Antibody Fv variants against the biofilm growth-associated repressor

The Fv covers a patch of the biofilm growth-associated repressor made of helices and their adjoining loops, where nonpolar side chains lie among charged ones.

Target sequence: MKQATDFKLDPMDAAATEAAELLKALSNPGRLRILCALVPGEMSVGDLETALGASQSYVSGQLLRLRNEGLVSCTRDGRNIRYHLADPRVRPLLERIYDIFCPVP

Starting Fv: VH: QVQLVQSGAEVKKPGASVKVSCKASGYTFTFFLINWMRQAPGQGLEWMGWIWPYYGITKYADKFQGRVTFTLDTSISTAYMELSRLRSDDTAVYYCARPLGRSSLVLAYWGQGTLVTVSS VL: DVVMTQSPLSLPVTLGQPASISCRSSQSLEEGEDTSYLHWYLQKPGQSPQLLIYKASNRLSGVPDRFSGSGSGTDFTLKISRVEAEDVGVYYCMQDVQLPLTFGQGTKLEIK

Folding the sequences together gives this model.
Amino acid sequence: MKQATDFKLDPMDAAATEAAELLKALSNPGRLRILCALVPGEMSVGDLETALGASQSYVSGQLLRLRNEGLVSCTRDGRNIRYHLADPRVRPLLERIYDIFCPVP
Amino acid sequence: QVQLVQSGAEVKKPGASVKVSCKASGYTFTFFLINWMRQAPGQGLEWMGWIWPYYGITKYADKFQGRVTFTLDTSISTAYMELSRLRSDDTAVYYCARPLGRSSLVLAYWGQGTLVTVSS
Amino acid sequence: DVVMTQSPLSLPVTLGQPASISCRSSQSLEEGEDTSYLHWYLQKPGQSPQLLIYKASNRLSGVPDRFSGSGSGTDFTLKISRVEAEDVGVYYCMQDVQLPLTFGQGTKLEIK
Repeated sequence: MKQATDFKLDPMDAAATEAAELLKALSNPGRLRILCALVPGEMSVGDLETALGASQSYVSGQLLRLRNEGLVSCTRDGRNIRYHLADPRVRPLLERIYDIFCPVP
Repeated sequence: QVQLVQSGAEVKKPGASVKVSCKASGYTFTFFLINWMRQAPGQGLEWMGWIWPYYGITKYADKFQGRVTFTLDTSISTAYMELSRLRSDDTAVYYCARPLGRSSLVLAYWGQGTLVTVSS
Repeated sequence: DVVMTQSPLSLPVTLGQPASISCRSSQSLEEGEDTSYLHWYLQKPGQSPQLLIYKASNRLSGVPDRFSGSGSGTDFTLKISRVEAEDVGVYYCMQDVQLPLTFGQGTKLEIK
């Protein structure tokens, strides 16, 4: 007797760990603000200090965490290090978060 | 309604500078980027850069780096674009534009344009 | 820089007939699974560009439903099901997947 349904994976079940890890990385307000600031283009640590109103050490610590998660990457331009979004899922996700929390009239 | 109103047309000689204003109304000025584009006569559109009014952070297209400066006067909701060392090929209509959303670069609201003519 | 190539560059159309404009990019405009960072503008004679379609297929509020956008990856299409006189102007595609923002060369739509 054949099962009532063929075995299949629910796509969200298979992806739940990956999605949870991504959302965990986004769950900090400082990291979320850094990611949002990078949407319009790459930024230096100094730009991010300005955007967050935060110390260099705080911003650098958050960037280290984001880089370890693969969410940002950096490029050297002489002494300057510029950060950009590295995970193609992040920008569309952030835009949906903006639509929910910061609607435009 | 959202509106961007630019300063009037200008005629300049080579080597001079021009400063174009863009006054915003109908929204909270600091919430959205202001992008600058230009369009030479009979030509397409070219992005020059943006300024983020809340932070005062700027990005310039490489072609204009060193010649263009974006500034603000947030007390009157106005952005400025200054282009220096003008050449005849800087003759164009200059536009400011605001994106559709706060984290967006989808340019939804455009100023009326400012013709800058550079001639001797 | 992402190069945006439109075809045709000139598009004479009889009133009431369909029109189709192609835009190709030198690299993918996709981020995530279903998000294309490709937008369409119309610049009517003597006017500023106006946004018609964003993220490949989303019509801006107030844009007539005879305008539709489709495509993915590097190939995108704007269609007008029945051209009206008010549709005359130059159509531009634009990408914002990366800076600098870049536009196609434009497609001039005319009534013949």

All structures and outcomes here are computed rather than measured, and real binding may differ. Numbering runs sequentially along each chain, not by an antibody scheme. Binder residues carry VH or VL, and all others belong to the target. The starting Fv is the first lead.

The variant VL Y37I is predicted to bind far worse than the start. In CDR-L1, VL Tyr37 rests against target Arg91 and Glu95 and hydrogen-bonds to the latter. Isoleucine has neither the reach nor the hydroxyl, which may be why the model cannot place this variant reliably.

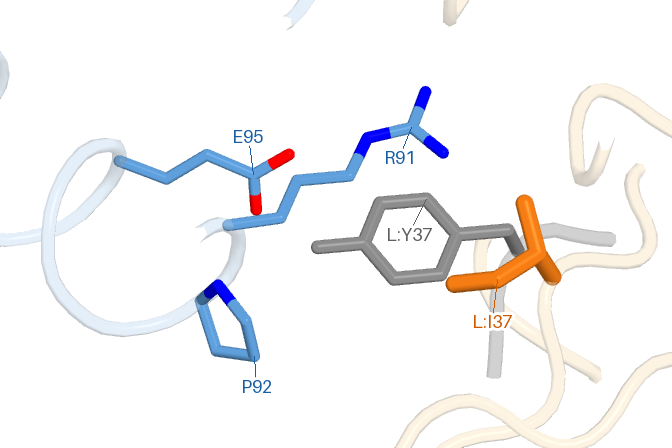
VL Y37I beside target Arg91, Pro92 and Glu95, with the old side chain gray, the new one orange and target residues blue. In every panel, a dashed line is a polar contact in that particular model; some don't hold up in repeat predictions, and the text doesn't count them.

VH F32Y/W52M is a poorer predicted binder than the start. VH Phe32 in CDR-H1 touches target Val104, while VH Trp52 in CDR-H2 spans Ala37, Pro40 and Met43. The variant's binding mode is uncertain. Losing the broad indole is a plausible cost, but the added hydroxyl may also matter.

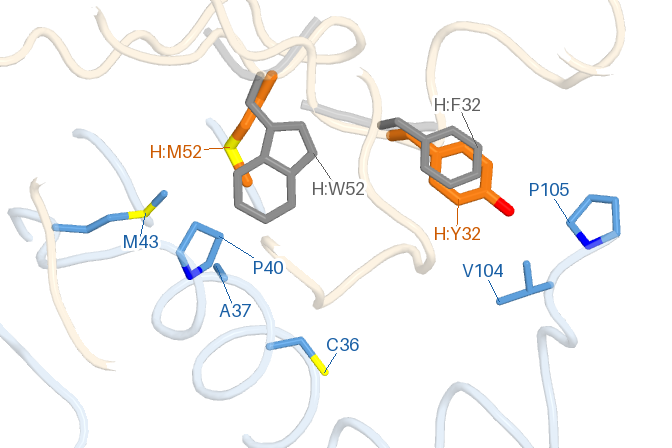
VH F32Y/W52M with target Ala37, Pro40, Met43 and Val104.

VH R98D is expected to reduce affinity. VH Arg98 in CDR-H3 only grazes target Val104, and the aspartate variant has no dependable placement. So marginal a contact does not explain the result; reversing the charge might disturb the loop itself.

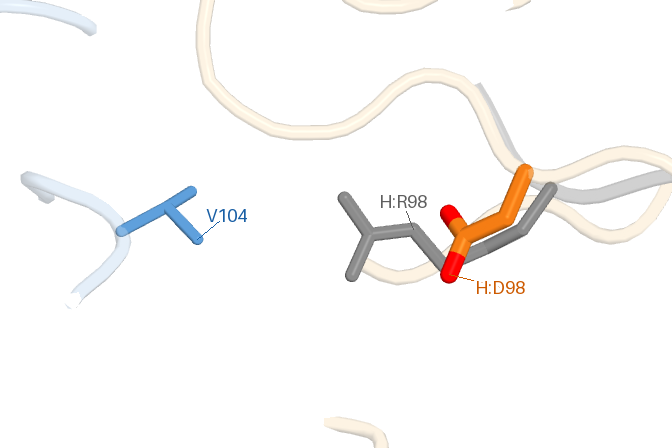
VH R98D near target Val104.

With VH S103L, the Fv is predicted to bind far better. At this CDR-H3 position serine touches only target Tyr98, whereas leucine also reaches Cys36, Val39 and Leu94. These helical residues appear to form a hydrophobic pocket that a small polar side chain leaves unfilled. This variant becomes the current lead.

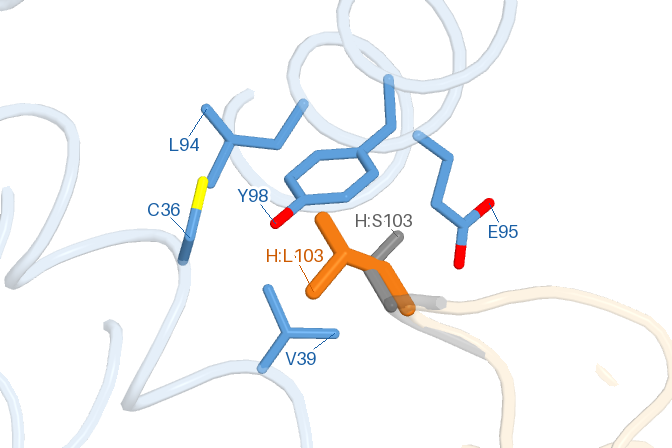
VH S103L among target Cys36, Val39, Leu94, Glu95 and Tyr98.

Against that lead, VH L33Y/VL T35V is computed to be unfavorable. Each position keeps its partner, target Pro40 for VH 33 in CDR-H1 and Pro92 for VL 35 in CDR-L1, but VH Trp52 loses its contact with Pro40. The larger tyrosine may crowd it away, though the two changes are not separated.

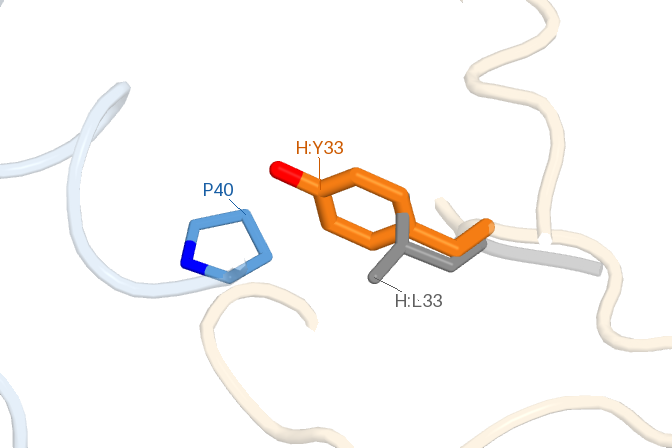
VH L33Y beside target Pro40.

VH W52F/VL D96T is less likely to bind, by the model. Phenylalanine holds none of the contacts that VH Trp52 makes with target Ala37, Pro40 and Met43. In CDR-L3, threonine keeps the hydrogen bond from its backbone to Arg91 but gives up the aspartate's salt bridge. A new bond from the VL Val97 backbone to Arg91 apparently does not compensate.

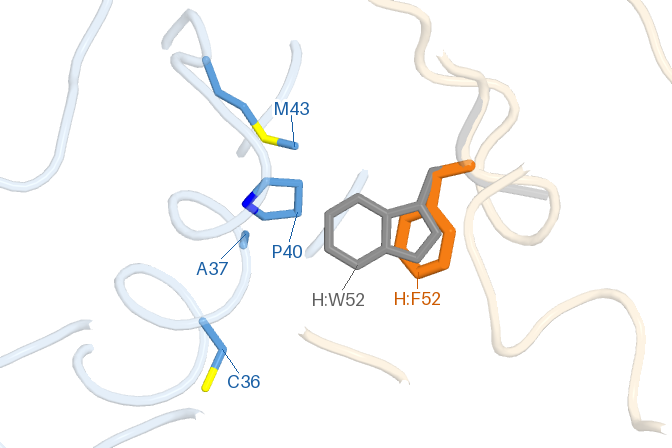
VH W52F with target Cys36, Ala37, Pro40 and Met43.

VH Y55W/L103T is expected to reduce affinity sharply. In the current lead, VH Tyr55 in CDR-H2 lies on target Ala51 and VH Leu103 fills the hydrophobic pocket. The variant yields no trustworthy complex. Threonine is probably too short and polar for the pocket, and the bulk of tryptophan may add to the cost.

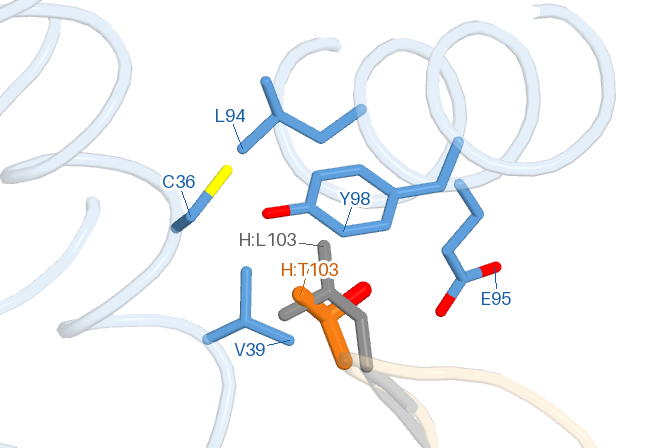
VH L103T among target Cys36, Val39, Leu94 and Tyr98.

VH I57W makes a much poorer predicted binder. VH Ile57 in CDR-H2 fits against target Met43, Asp47 and Thr50. With tryptophan there, the model settles on no clear binding mode, suggesting too little room for a large ring.

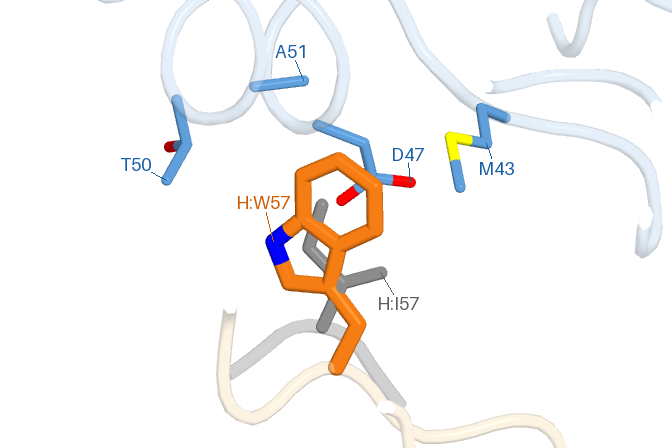
VH I57W with target Met43, Asp47, Thr50 and Ala51.

VH L103F/VL E31D is predicted to bind far worse than the current lead. VH Leu103 sits in the pocket and VL Glu31 in CDR-L1 lies along target Pro88 and Pro92, but neither replacement can be positioned with confidence. A rigid ring may fit the pocket badly, or the shorter aspartate may fall short of the prolines.

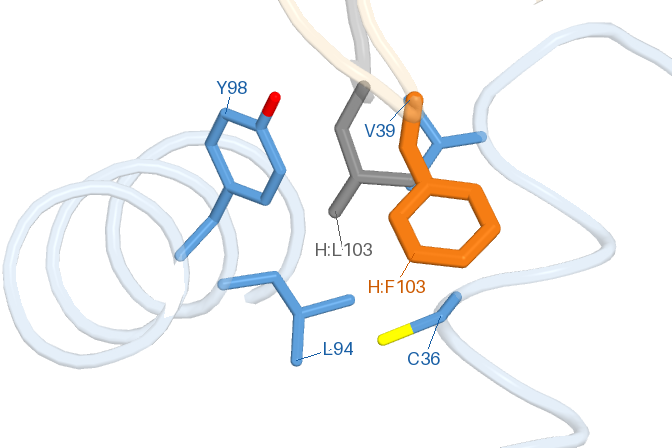
VH L103F among target Cys36, Val39, Leu94 and Tyr98.

The pair VH W52L/VL G32M is computed to be strongly unfavorable. It removes the indole covering target Ala37, Pro40 and Met43, along with a CDR-L1 glycine whose backbone hydrogen-bonds to that of Pro88. The new contacts are uncertain. Glycine may permit that close approach, although the loss of tryptophan could also account for the result.

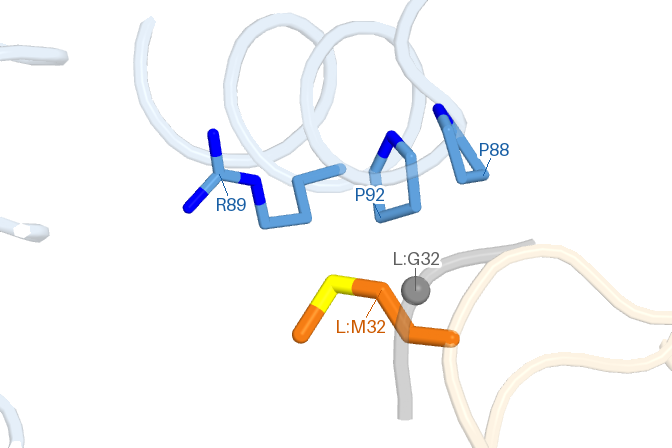
VL G32M near target Pro88, Arg89 and Pro92.

VL E31L/E33G is expected to enhance affinity. VL Leu31 keeps the contacts with target Pro88 and Pro92 and adds Arg91, while VL 33 has no lasting contact before or after. Leucine plausibly suits the proline rings and the aliphatic stem of arginine, though the glycine could help through loop shape or charge. Both changes join VH S103L in the current lead.

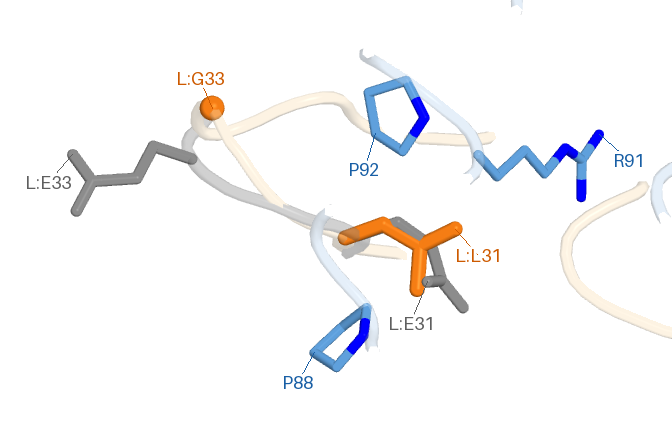
VL E31L/E33G with target Pro88, Arg91 and Pro92.

VL S36N leaves predicted binding about the same. Neither serine nor asparagine at this CDR-L1 position engages the target consistently, which fits a neutral exchange of small polar residues. The change is not kept.

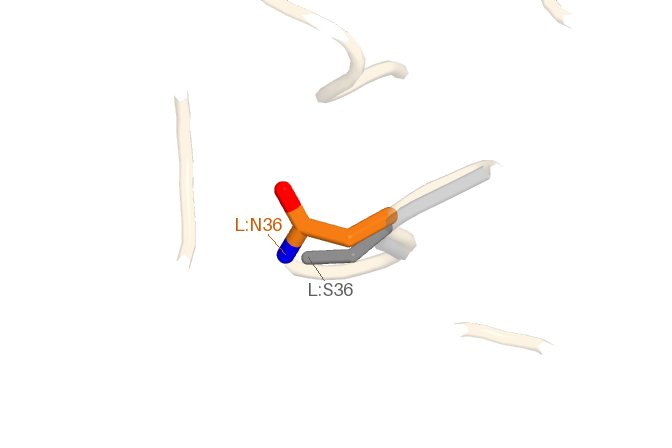
VL S36N, with no target residue close enough to be drawn.

By the model, VH I57K/R102V is less likely to bind than the current lead. VH Lys57 gains a salt bridge to target Asp47 but leaves Thr50, and VH Lys59 loses its own bridge to Asp47, so one ion pair seems merely to replace another. In CDR-H3, VH Val102 keeps the arginine's contact with Tyr98 but not Val104, and VH Leu103 slips off Val39.

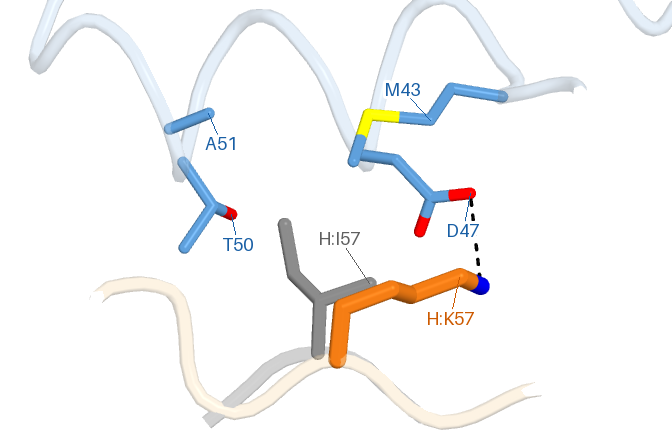
VH I57K with target Met43, Asp47 and Thr50.

Predicted binding is far worse for VH I57P/VL L31I. VL Ile31 touches the same residues as leucine, but VH Pro57 retains only target Met43, losing Asp47 and Thr50. VH Lys59 also loses its bonds to Asp47 and the Glu42 backbone, and VH Leu103 loses Val39. The pattern suggests that proline distorts CDR-H2, though it is not tested alone.

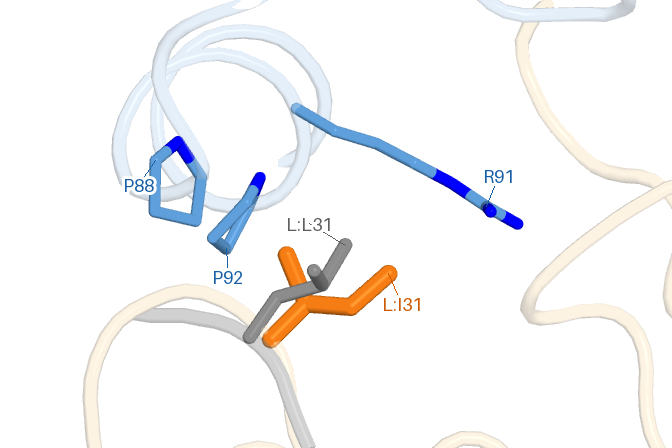
VL L31I beside target Pro88, Arg91 and Pro92.

VH F31D is computed to be roughly neutral. VH Phe31 in CDR-H1 touches the target's terminal Pro105, and aspartate makes no stable contact. Meanwhile VH Arg102 gains hydrogen bonds to the backbone of Cys102 and Pro103, perhaps offsetting the loss. The current lead stands.

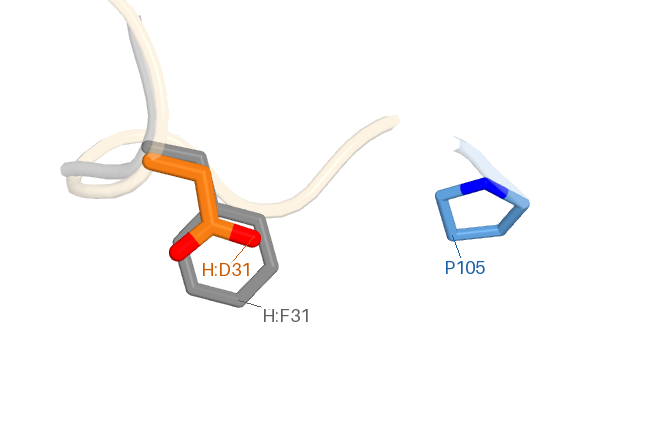
VH F31D near target Pro105.

VH Y55W/VL L99F is a much poorer predicted binder. Both new rings add contacts: VH Trp55 stays on target Ala51 and hydrogen-bonds to its backbone, and VL Phe99 in CDR-L3 reaches Pro40 as well as Gly41. However, VH Lys59 loses its bonds to Glu42 and Asp47, so the extra bulk may shift the interface at the expense of those polar links.

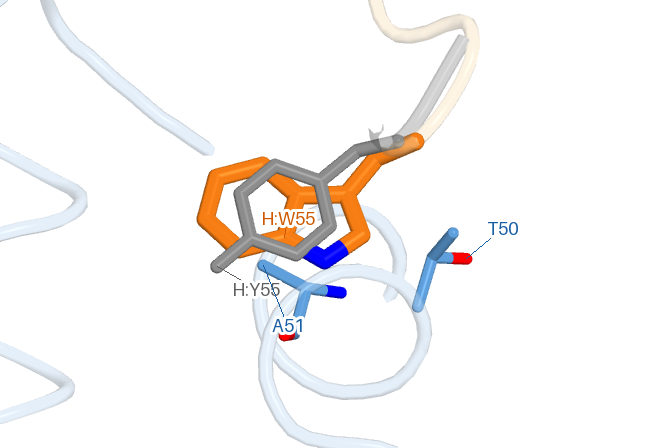
VH Y55W beside target Thr50 and Ala51.

VH L103E is expected to reduce affinity. Glutamate still touches target Cys36 and Tyr98 and hydrogen-bonds to the tyrosine, but it gives up leucine's contacts with Val39 and Leu94. The new bond probably cannot repay the cost of placing a charge in a nonpolar pocket.

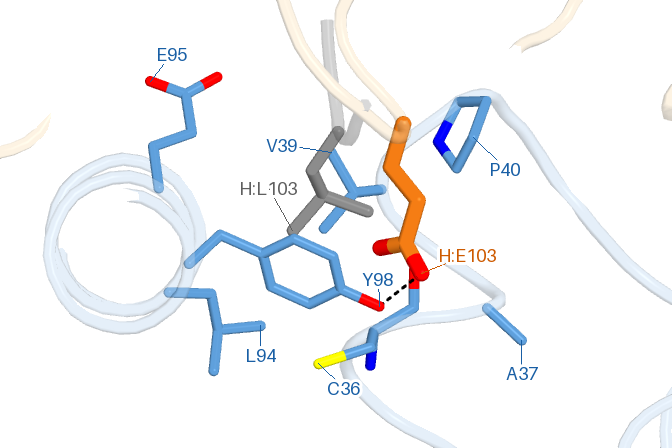
VH L103E among target Cys36, Val39, Leu94, Glu95 and Tyr98.

VH Y54K/VL D96Y is predicted to bind better than the current lead. VL Tyr96 gives up the salt bridge to target Arg91, keeps its backbone bond to that residue, and now lies against Pro40 and hydrogen-bonds to the proline's backbone. Elsewhere VH Lys59 gains Met43 and VH Leu105 gains Val39, while VL Thr35 leaves Pro92. VH 54 in CDR-H2 has no persistent contact in either form, so VL Tyr96 is the more visible explanation, but no variant isolates it. Both changes are kept.

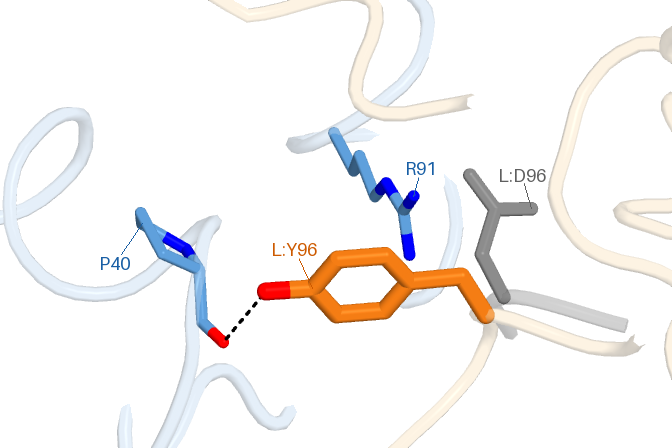
VL D96Y with target Pro40 and Arg91.

The best design overall carries VH Y54K/S103L and VL E31L/E33G/D96Y. It is predicted to bind far better than the start, and its interface is modelled with confidence.

Final Fv: VH: QVQLVQSGAEVKKPGASVKVSCKASGYTFTFFLINWMRQAPGQGLEWMGWIWPKYGITKYADKFQGRVTFTLDTSISTAYMELSRLRSDDTAVYYCARPLGRLSLVLAYWGQGTLVTVSS VL: DVVMTQSPLSLPVTLGQPASISCRSSQSLELGGDTSYLHWYLQKPGQSPQLLIYKASNRLSGVPDRFSGSGSGTDFTLKISRVEAEDVGVYYCMQYVQLPLTFGQGTKLEIK

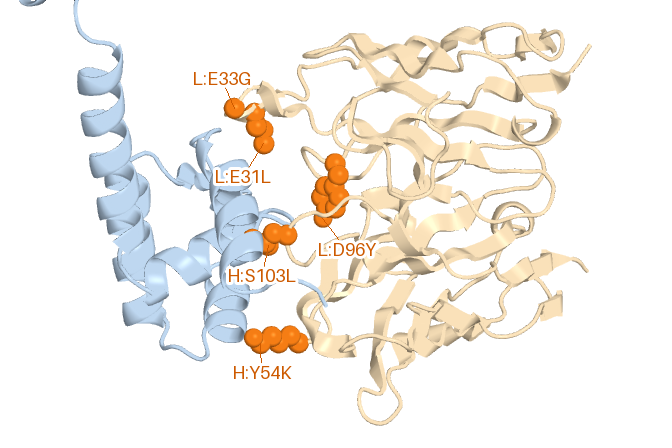
The whole final complex, with the target pale blue, the binder pale orange and side chains that differ from the start as orange spheres.

On this target, the predictions favor a medium-sized aliphatic side chain at VH 103, in the pocket of Cys36, Val39, Leu94 and Tyr98. Leucine there outperforms serine and glutamate in direct comparisons. Paired changes support leucine at VL 31 against Pro88, Arg91 and Pro92, and tyrosine at VL 96 joining VH Trp50 and VH Trp52 around Pro40. The favored designs also keep a compact VH Ile57 and a set of polar links: VH Lys59 to Glu42 and Asp47, VL Tyr37 and VL Lys55 to Glu95, and the VL Gly32 backbone to Pro88.

The predictions disfavor tryptophan at VH 57, isoleucine at VL 37 and aspartate at VH 98. Variants that shrink VH Trp52, enlarge VH Tyr55, or put threonine or phenylalanine at VH 103 also fare worse, though always alongside another change. Added contacts alone are a poor guide, since the variants that gain them while breaking the bonds of VH Lys59 are poorer predicted binders.